Biochemist: The target is a DUF2384 domain-containing protein from an unclassified Alcanivorax: MAKRTEYTRAQAIALISRQAARILGSQDNATEWLNTPNQALGMAKPIDLLGTGSGATQVRSVLSAIEHGGPV

The starting antibody Fv, numbered sequentially along each of its heavy (HC) and light (LC) chains, is: VH: EVQLVQSGAEVKKPGESLKISCKGSGYTFTEYYIHWVRQAPGQRLEWMGSIRAASSNPAYNQKFKDRFVFSLDTSVSTAYLQISSLKAEDTAVYYCARIERLSLAYWGQGTTVTVSS VL: DIQMTQSPSSVSASVGDRVTITCSASQGRLYIFNWYQQKPGKAPKLLIYHQSKLQSGVPSRFSGSGSGTDFTLTISSLQPEDFATYYCQYNYNNGLTFGGGTKLEIK

Here is the predicted structure of the unmutated complex.
Amino acid sequence: MAKRTEYTRAQAIALISRQAARILGSQDNATEWLNTPNQALGMAKPIDLLGTGSGATQVRSVLSAIEHGGPV
Amino acid sequence: EVQLVQSGAEVKKPGESLKISCKGSGYTFTEYYIHWVRQAPGQRLEWMGSIRAASSNPAYNQKFKDRFVFSLDTSVSTAYLQISSLKAEDTAVYYCARIERLSLAYWGQGTTVTVSS
Amino acid sequence: DIQMTQSPSSVSASVGDRVTITCSASQGRLYIFNWYQQKPGKAPKLLIYHQSKLQSGVPSRFSGSGSGTDFTLTISSLQPEDFATYYCQYNYNNGLTFGGGTKLEIK
């Protein structure tokens, strides 16, 4: 039960880090973005939301908005 | 090919209103933000804000929260900038632009607005 | 709120000169800096994106560099068509900010 949650979080971090690096242009930018409180996420750090399916979906939605010209 | 085509030049008097159009083509209009940028004669570029059909509310630079309204008509892939109660300092070129790779890669040709007595 | 200081505000140069334009941000977070060229009566044209990446169709005499809060646009050998105004631009979490511009004039 708890181990499946942690395994899923690690998978989400890996996938979303790759998506963020593609969209933001580098791994360094992706790491900084993931660890910076974000207004579109109620000032939560994106990386702190990746422990749940709904949090991961929110973070992907913000990345999609950025890819389409939205606030970083 | 991505294109942004803006409405023609406007000559107005103080107190009047106007609405500038920006028609997008060559991409999925509703998925991308349209950005508005102002340039007064001889002055720097000023970011005014942005709007996206897939997003809930337009974002405005605080300087442009009064008298400036962004809107969309998705049926004709067109963004609008409405300016009310025009002042002489609204004299400028107004650009629409679209982001690619976090940069303003596509620009409309600009709409020149002259406000004078 | 990020302040952008672009310098010089104007520069007078000759064809063949090396020209350097700088842009400084008041604080360094995401380092997404872009450079634009604007000729009179025309819309801005993207030259450099993400600090140093050359936009398609832009001549290789244009280059961008920088780190932290300081960024540079260099024209290695000025050509007649390069006389224009140049703007830096930074993406931040609340929107976009442009530098004040650098007008490059023929000597």

Structural biologist: All structures here are modelled, so every binding effect is a prediction, not a measurement.

Biochemist: Is binding preserved, improved or reduced with threonine in place of HC Tyr33 and serine in place of LC Tyr31?

Structural biologist: Predicted to be greatly reduced. HC Tyr33 covers target Ala65, Gly69 and Gly70; threonine keeps the backbone hydrogen bond to target His68 but covers only Gly69. LC Ser31 gains a backbone bond to target Asn29, while LC Leu30 loses target Val72. Lost packing may outweigh the new bond.

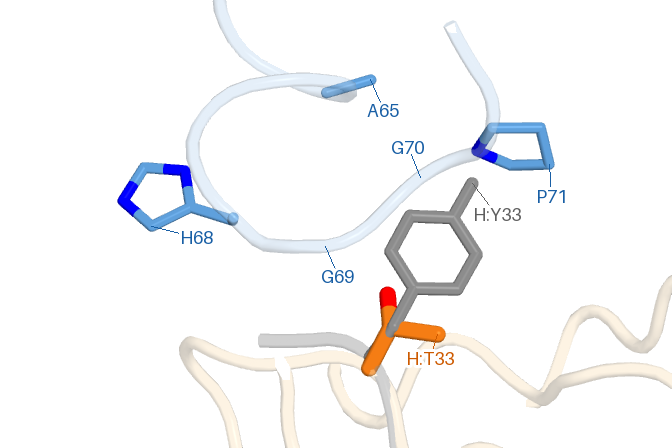
Threonine replacing HC Tyr33 near target His68 and Gly69, with the old side chain gray, the new orange and target residues blue. Throughout, dashed lines are the polar contacts of just the one model drawn; the text counts only contacts that most of the models share.

Biochemist: Does glutamine in place of HC Arg52, with tyrosine for LC Arg29 and glutamate for LC Leu30, compromise recognition?

Structural biologist: Yes, severely in the prediction, with no reliable binding arrangement. LC Leu30 normally rests against target Asn29, Glu32, Trp33 and Val72, where glutamate might be repelled, but three simultaneous mutations obscure the cause.

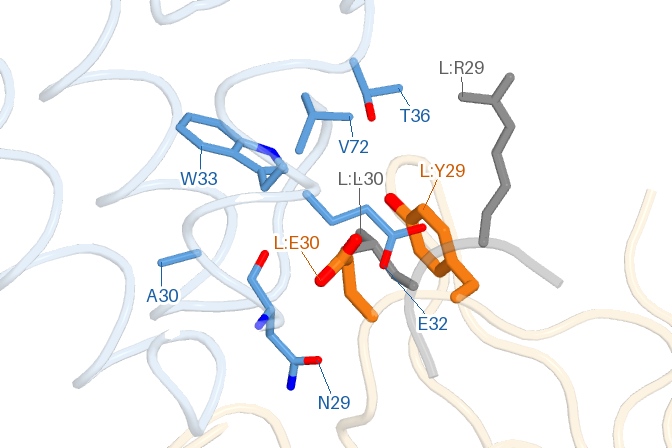
Glutamate replacing LC Leu30 and tyrosine replacing LC Arg29, near target Glu32 and Trp33.

Biochemist: Does tryptophan in place of HC Leu102, with aspartate for LC Asn93, cost us anything?

Structural biologist: Yes, much of the predicted binding, and the complex becomes uncertain. The leucine meets target Leu24 and Ile66, where tryptophan may be too bulky. Aspartate near target Pro71 and Val72 could also contribute.

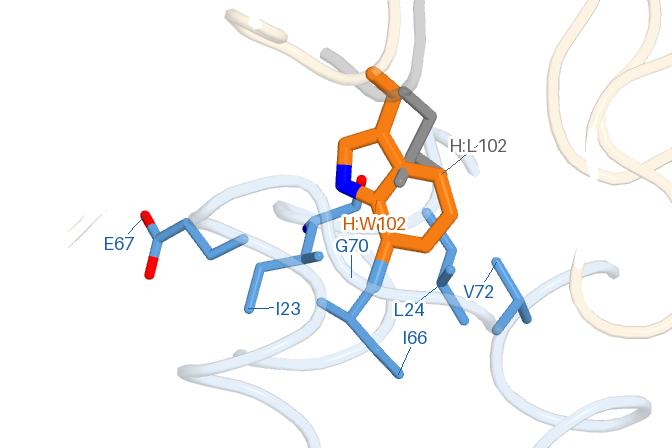
Tryptophan replacing HC Leu102 near target Leu24 and Ile66.

Biochemist: Weaker or stronger with aspartate in place of HC Glu31 and lysine in place of LC Tyr31?

Structural biologist: Stronger, by prediction, so this becomes the parent sequence. HC position 31 still only grazes target His68. Where the tyrosine made little contact, LC Lys31 forms a backbone hydrogen bond to target Asn29, and LC Arg29 gains a salt bridge to target Glu32. Positive charge plausibly suits this patch, though neither mutation is isolated.

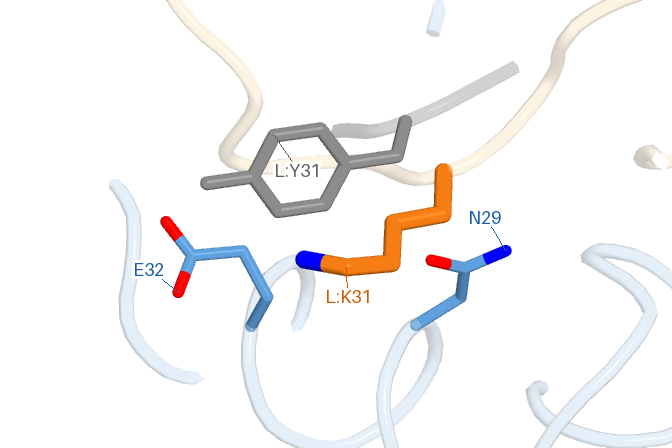
Lysine replacing LC Tyr31 near target Asn29 and Glu32.

Biochemist: So if I introduce arginine in place of HC Tyr33, does binding go down?

Structural biologist: Yes, predicted binding drops sharply. The backbone bond to target His68 and contact with Gly69 survive, but packing against target Gly70 and Pro71 disappears. Glycines leave backbone exposed, which a flat ring probably covers better than a flexible, charged chain.

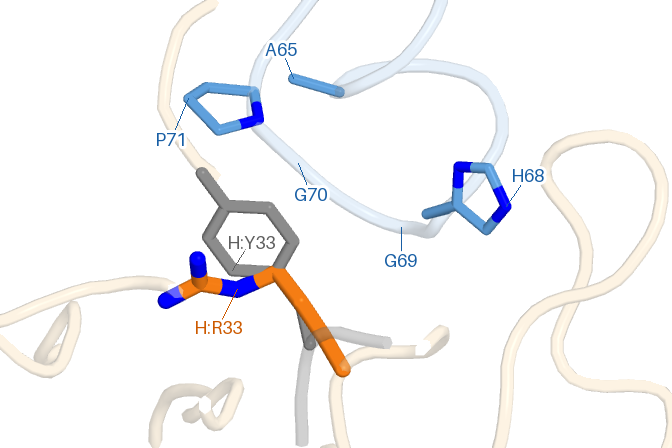
Arginine replacing HC Tyr33 near target Gly69, Gly70 and Pro71.

Biochemist: Can asparagine in place of HC Ile99, with glutamate for LC Arg29, be regarded as beneficial?

Structural biologist: No, it is predicted to be very detrimental. HC position 99 still touches target Gly69, but the salt bridge to target Glu32 gives way to two neighboring negative charges. Repulsion is a likely contributor.

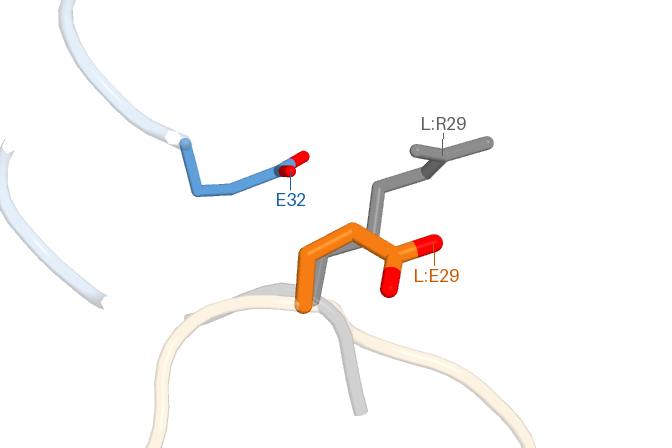
Glutamate replacing LC Arg29 beside target Glu32.

Biochemist: Is binding preserved, improved or reduced with threonine in place of HC Leu102?

Structural biologist: Improved in the model, and we carry it forward. Threonine gives up packing against target Leu24 and only brushes Ile23 and Ile66, while LC Ile32 takes over target Val72 from LC Leu30. The contacts don't clearly explain the gain; perhaps a smaller residue lets its neighbors settle.

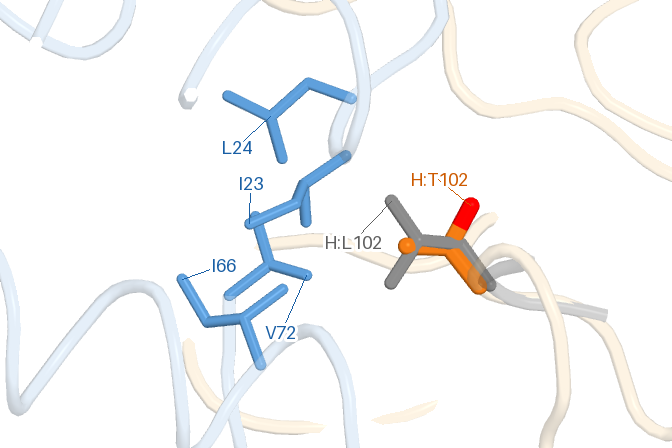
Threonine replacing HC Leu102 near target Ile23, Leu24 and Ile66.

Biochemist: Does glutamate in place of HC Tyr32, with tyrosine for LC Arg29 and aspartate for LC Asn91, compromise recognition?

Structural biologist: Yes, badly by prediction, leaving no convincing complex. The original residues contact target His68, Glu32 and Thr36, and Val72, respectively. Tyrosine cannot maintain the salt bridge, but the blame can't be apportioned.

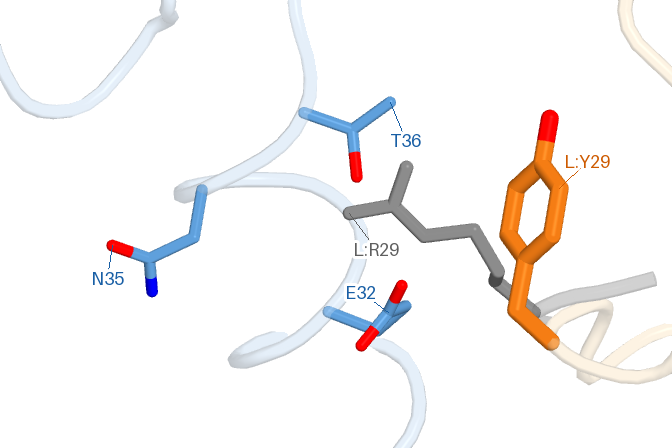
Tyrosine replacing LC Arg29, overlaid on the parent's pose near target Glu32 and Thr36.

Biochemist: Does lysine in place of LC Arg29 cost us anything?

Structural biologist: No, predicted binding holds, and the parent stays. Lysine still lies against target Glu32, without the salt bridge or the hydrogen bond to target Thr36. Positive charge may matter more than those particular bonds.

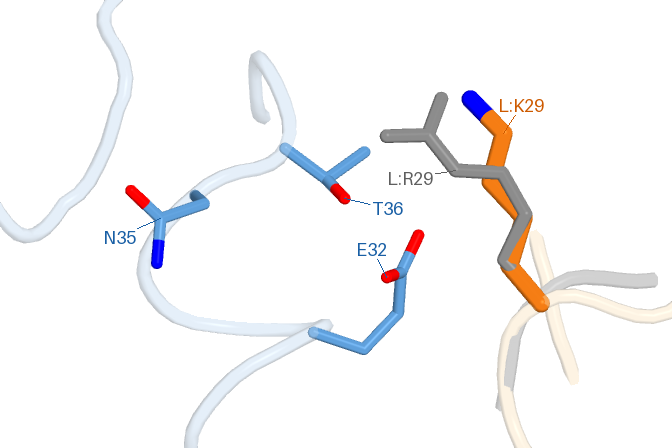
Lysine replacing LC Arg29 near target Glu32 and Thr36.

Biochemist: Weaker or stronger with methionine in place of LC Leu30?

Structural biologist: Neither, in the prediction, so leucine stays. Both meet target Asn29, Glu32 and Trp33, suggesting that either medium-sized hydrophobic side chain fits.

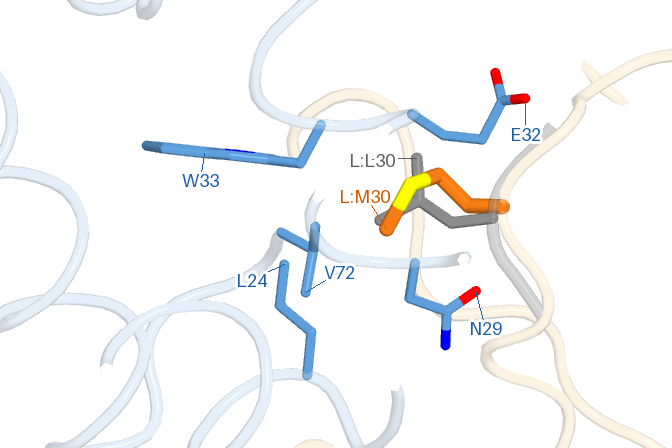
Methionine replacing LC Leu30 near target Asn29, Glu32 and Trp33.

Biochemist: If I introduce isoleucine in place of HC Tyr33, serine for LC His50 and phenylalanine for LC Asn93, does binding go down?

Structural biologist: Yes, the predicted drop is steep. Isoleucine loses target Ala65 and Gly70, and serine loses most of histidine's contact with target Leu24 and Gly25. Phenylalanine trades a backbone bond to target Val72 for packing against Trp33, Thr36 and Val72. That apparently cannot offset the losses.

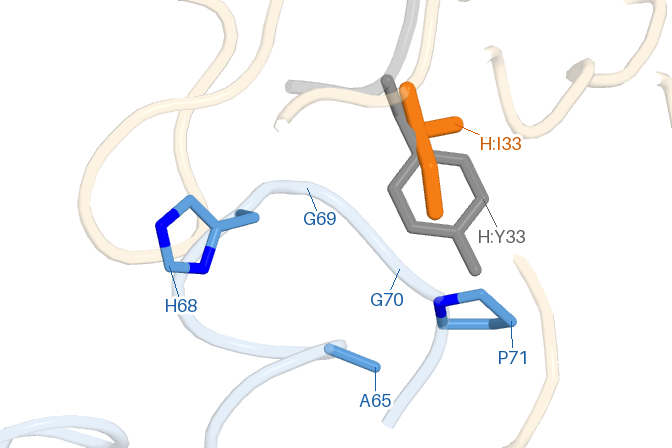
Isoleucine replacing HC Tyr33 near target Ala65, Gly69 and Gly70.

Biochemist: Is asparagine in place of HC Arg52, with leucine for LC Ile32 and serine for LC Asn91, beneficial?

Structural biologist: No, the model finds it highly detrimental. HC position 52 lets go of target His68, both LC positions lose target Val72, and the antibody shifts, with HC Tyr33 leaving target Ala65. These losses may compound one another.

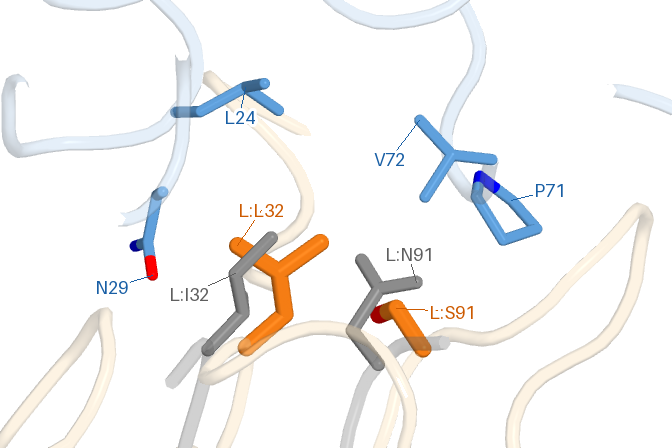
Leucine replacing LC Ile32 and serine replacing LC Asn91, near target Leu24 and Val72.

Biochemist: Is binding preserved, improved or reduced with phenylalanine in place of LC Lys31, leucine for LC Ile32 and aspartate for LC Asn91?

Structural biologist: Predicted to be preserved, and we keep the parent. Phenylalanine exchanges the backbone bond to target Asn29 for packing against Asn29, Glu32 and Trp33. Leucine retains target Leu24 and Val72, and aspartate hydrogen-bonds to that valine's backbone. However, LC Arg29 and Leu30 lose packing against target Glu32, so gains and losses may cancel.

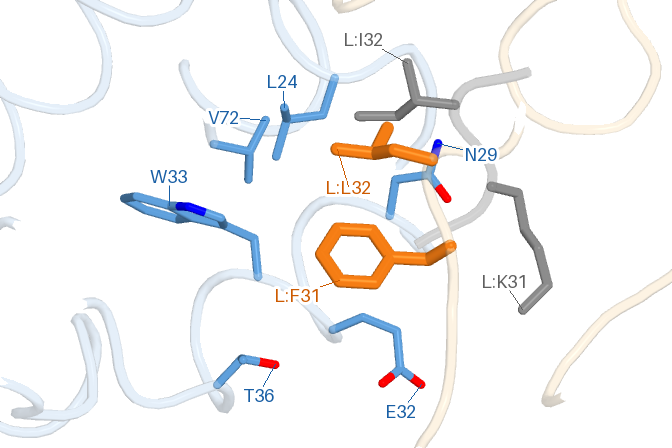
Phenylalanine replacing LC Lys31 and leucine replacing LC Ile32, near target Asn29, Trp33 and Val72.

Biochemist: Does leucine in place of LC Ile32, with glutamines for LC Asn94 and Gly95, compromise recognition?

Structural biologist: No, predicted recognition improves, making this the parent sequence. Leucine keeps target Val72 but loses Leu24. LC Gln94 swaps a hydrogen bond to target Gln39 for packing and adds a second bond to the backbone of target Val72. LC Gln95 skims target Pro71, which LC Leu96 now contacts. A closer grip on the target's tail may explain the combined gain.

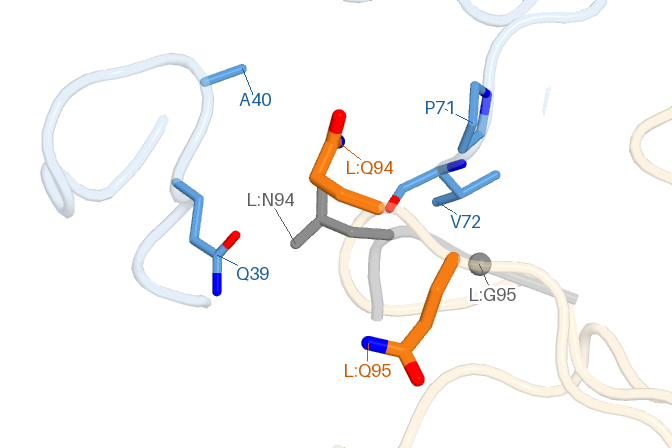
Glutamines replacing LC Asn94 and Gly95 near target Gln39, Pro71 and Val72.

Biochemist: Does asparagine in place of HC Arg52, with threonine for LC Asn91, cost us anything?

Structural biologist: Yes, a great deal of predicted binding. HC position 52 loses its packing and hydrogen bond with target His68. Threonine still touches target Val72, but the bonds from LC positions 91 and 93 to its backbone vanish, possibly loosening the tail.

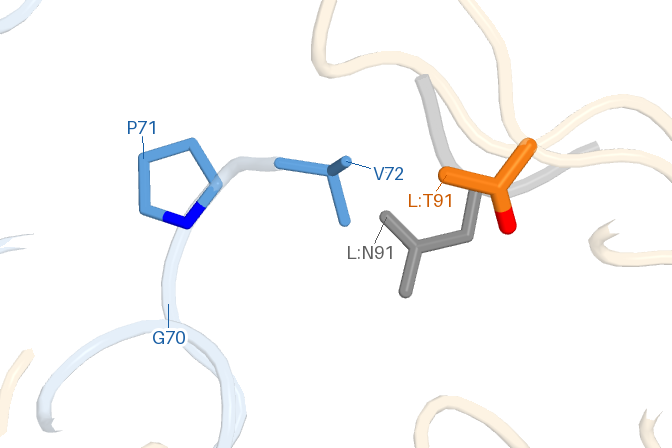
Threonine replacing LC Asn91 near target Pro71 and Val72.

Biochemist: Weaker or stronger with asparagines in place of HC Arg52 and LC Lys53?

Structural biologist: Neither, by prediction, so the parent stays. Hydrogen bonds to target His68 and the backbone of target Gly25 disappear, while HC Tyr33 gains target Pro71. Both bonds look dispensable, which points toward LC Asn91 in the previous round's loss.

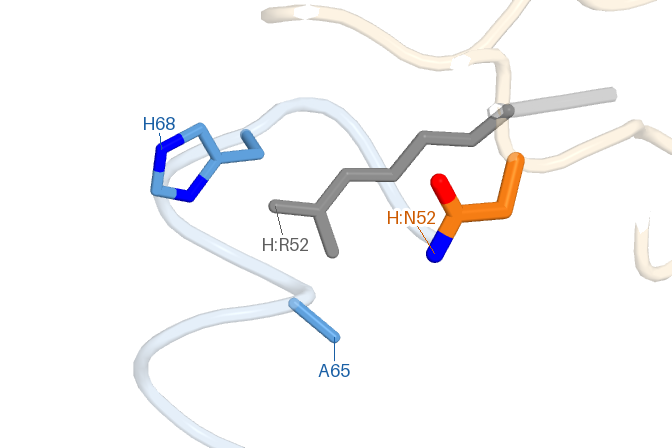
Asparagine replacing HC Arg52 near target Ala65 and His68.

Biochemist: Which design comes out best?

Structural biologist: The one carrying HC Asp31 and Thr102 with LC Lys31, Leu32, Gln94 and Gln95. It is predicted to bind far better than the start, with a confidently modelled interface: VH: EVQLVQSGAEVKKPGESLKISCKGSGYTFTDYYIHWVRQAPGQRLEWMGSIRAASSNPAYNQKFKDRFVFSLDTSVSTAYLQISSLKAEDTAVYYCARIERTSLAYWGQGTTVTVSS VL: DIQMTQSPSSVSASVGDRVTITCSASQGRLKLFNWYQQKPGKAPKLLIYHQSKLQSGVPSRFSGSGSGTDFTLTISSLQPEDFATYYCQYNYNQQLTFGGGTKLEIK

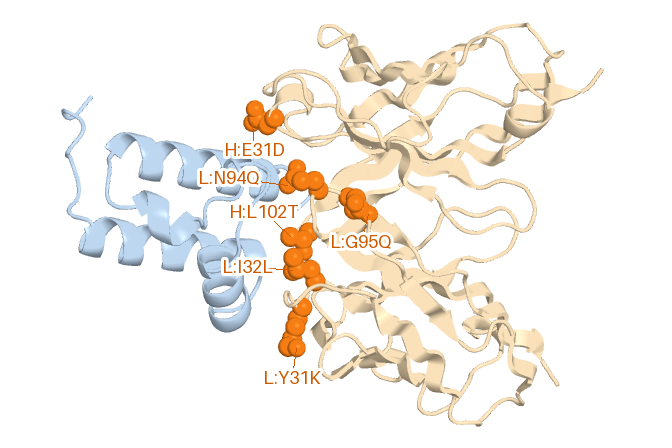
The final complex, with the target pale blue, the antibody pale orange and mutated side chains as orange spheres.

Biochemist: What does this target want from a binder?

Structural biologist: The predictions favor enclosing its tail, His68 through Val72. That means keeping the ring of HC Tyr33 over the target's glycines, supported by HC Tyr32, His35 and Ile99. Target Val72 suits a hydrophobic neighbor at LC position 32 and hydrogen-bonding partners at LC positions 91 and 94. Around target Glu32 and Trp33, they favor a positive residue at LC position 29 and leucine or methionine at 30, while HC position 102 prefers threonine to leucine.

They disfavor replacing HC Tyr33 with threonine, isoleucine or arginine. From combined mutations, they also caution against acids facing target Glu32, tryptophan at HC position 102, and serine or threonine at LC position 91.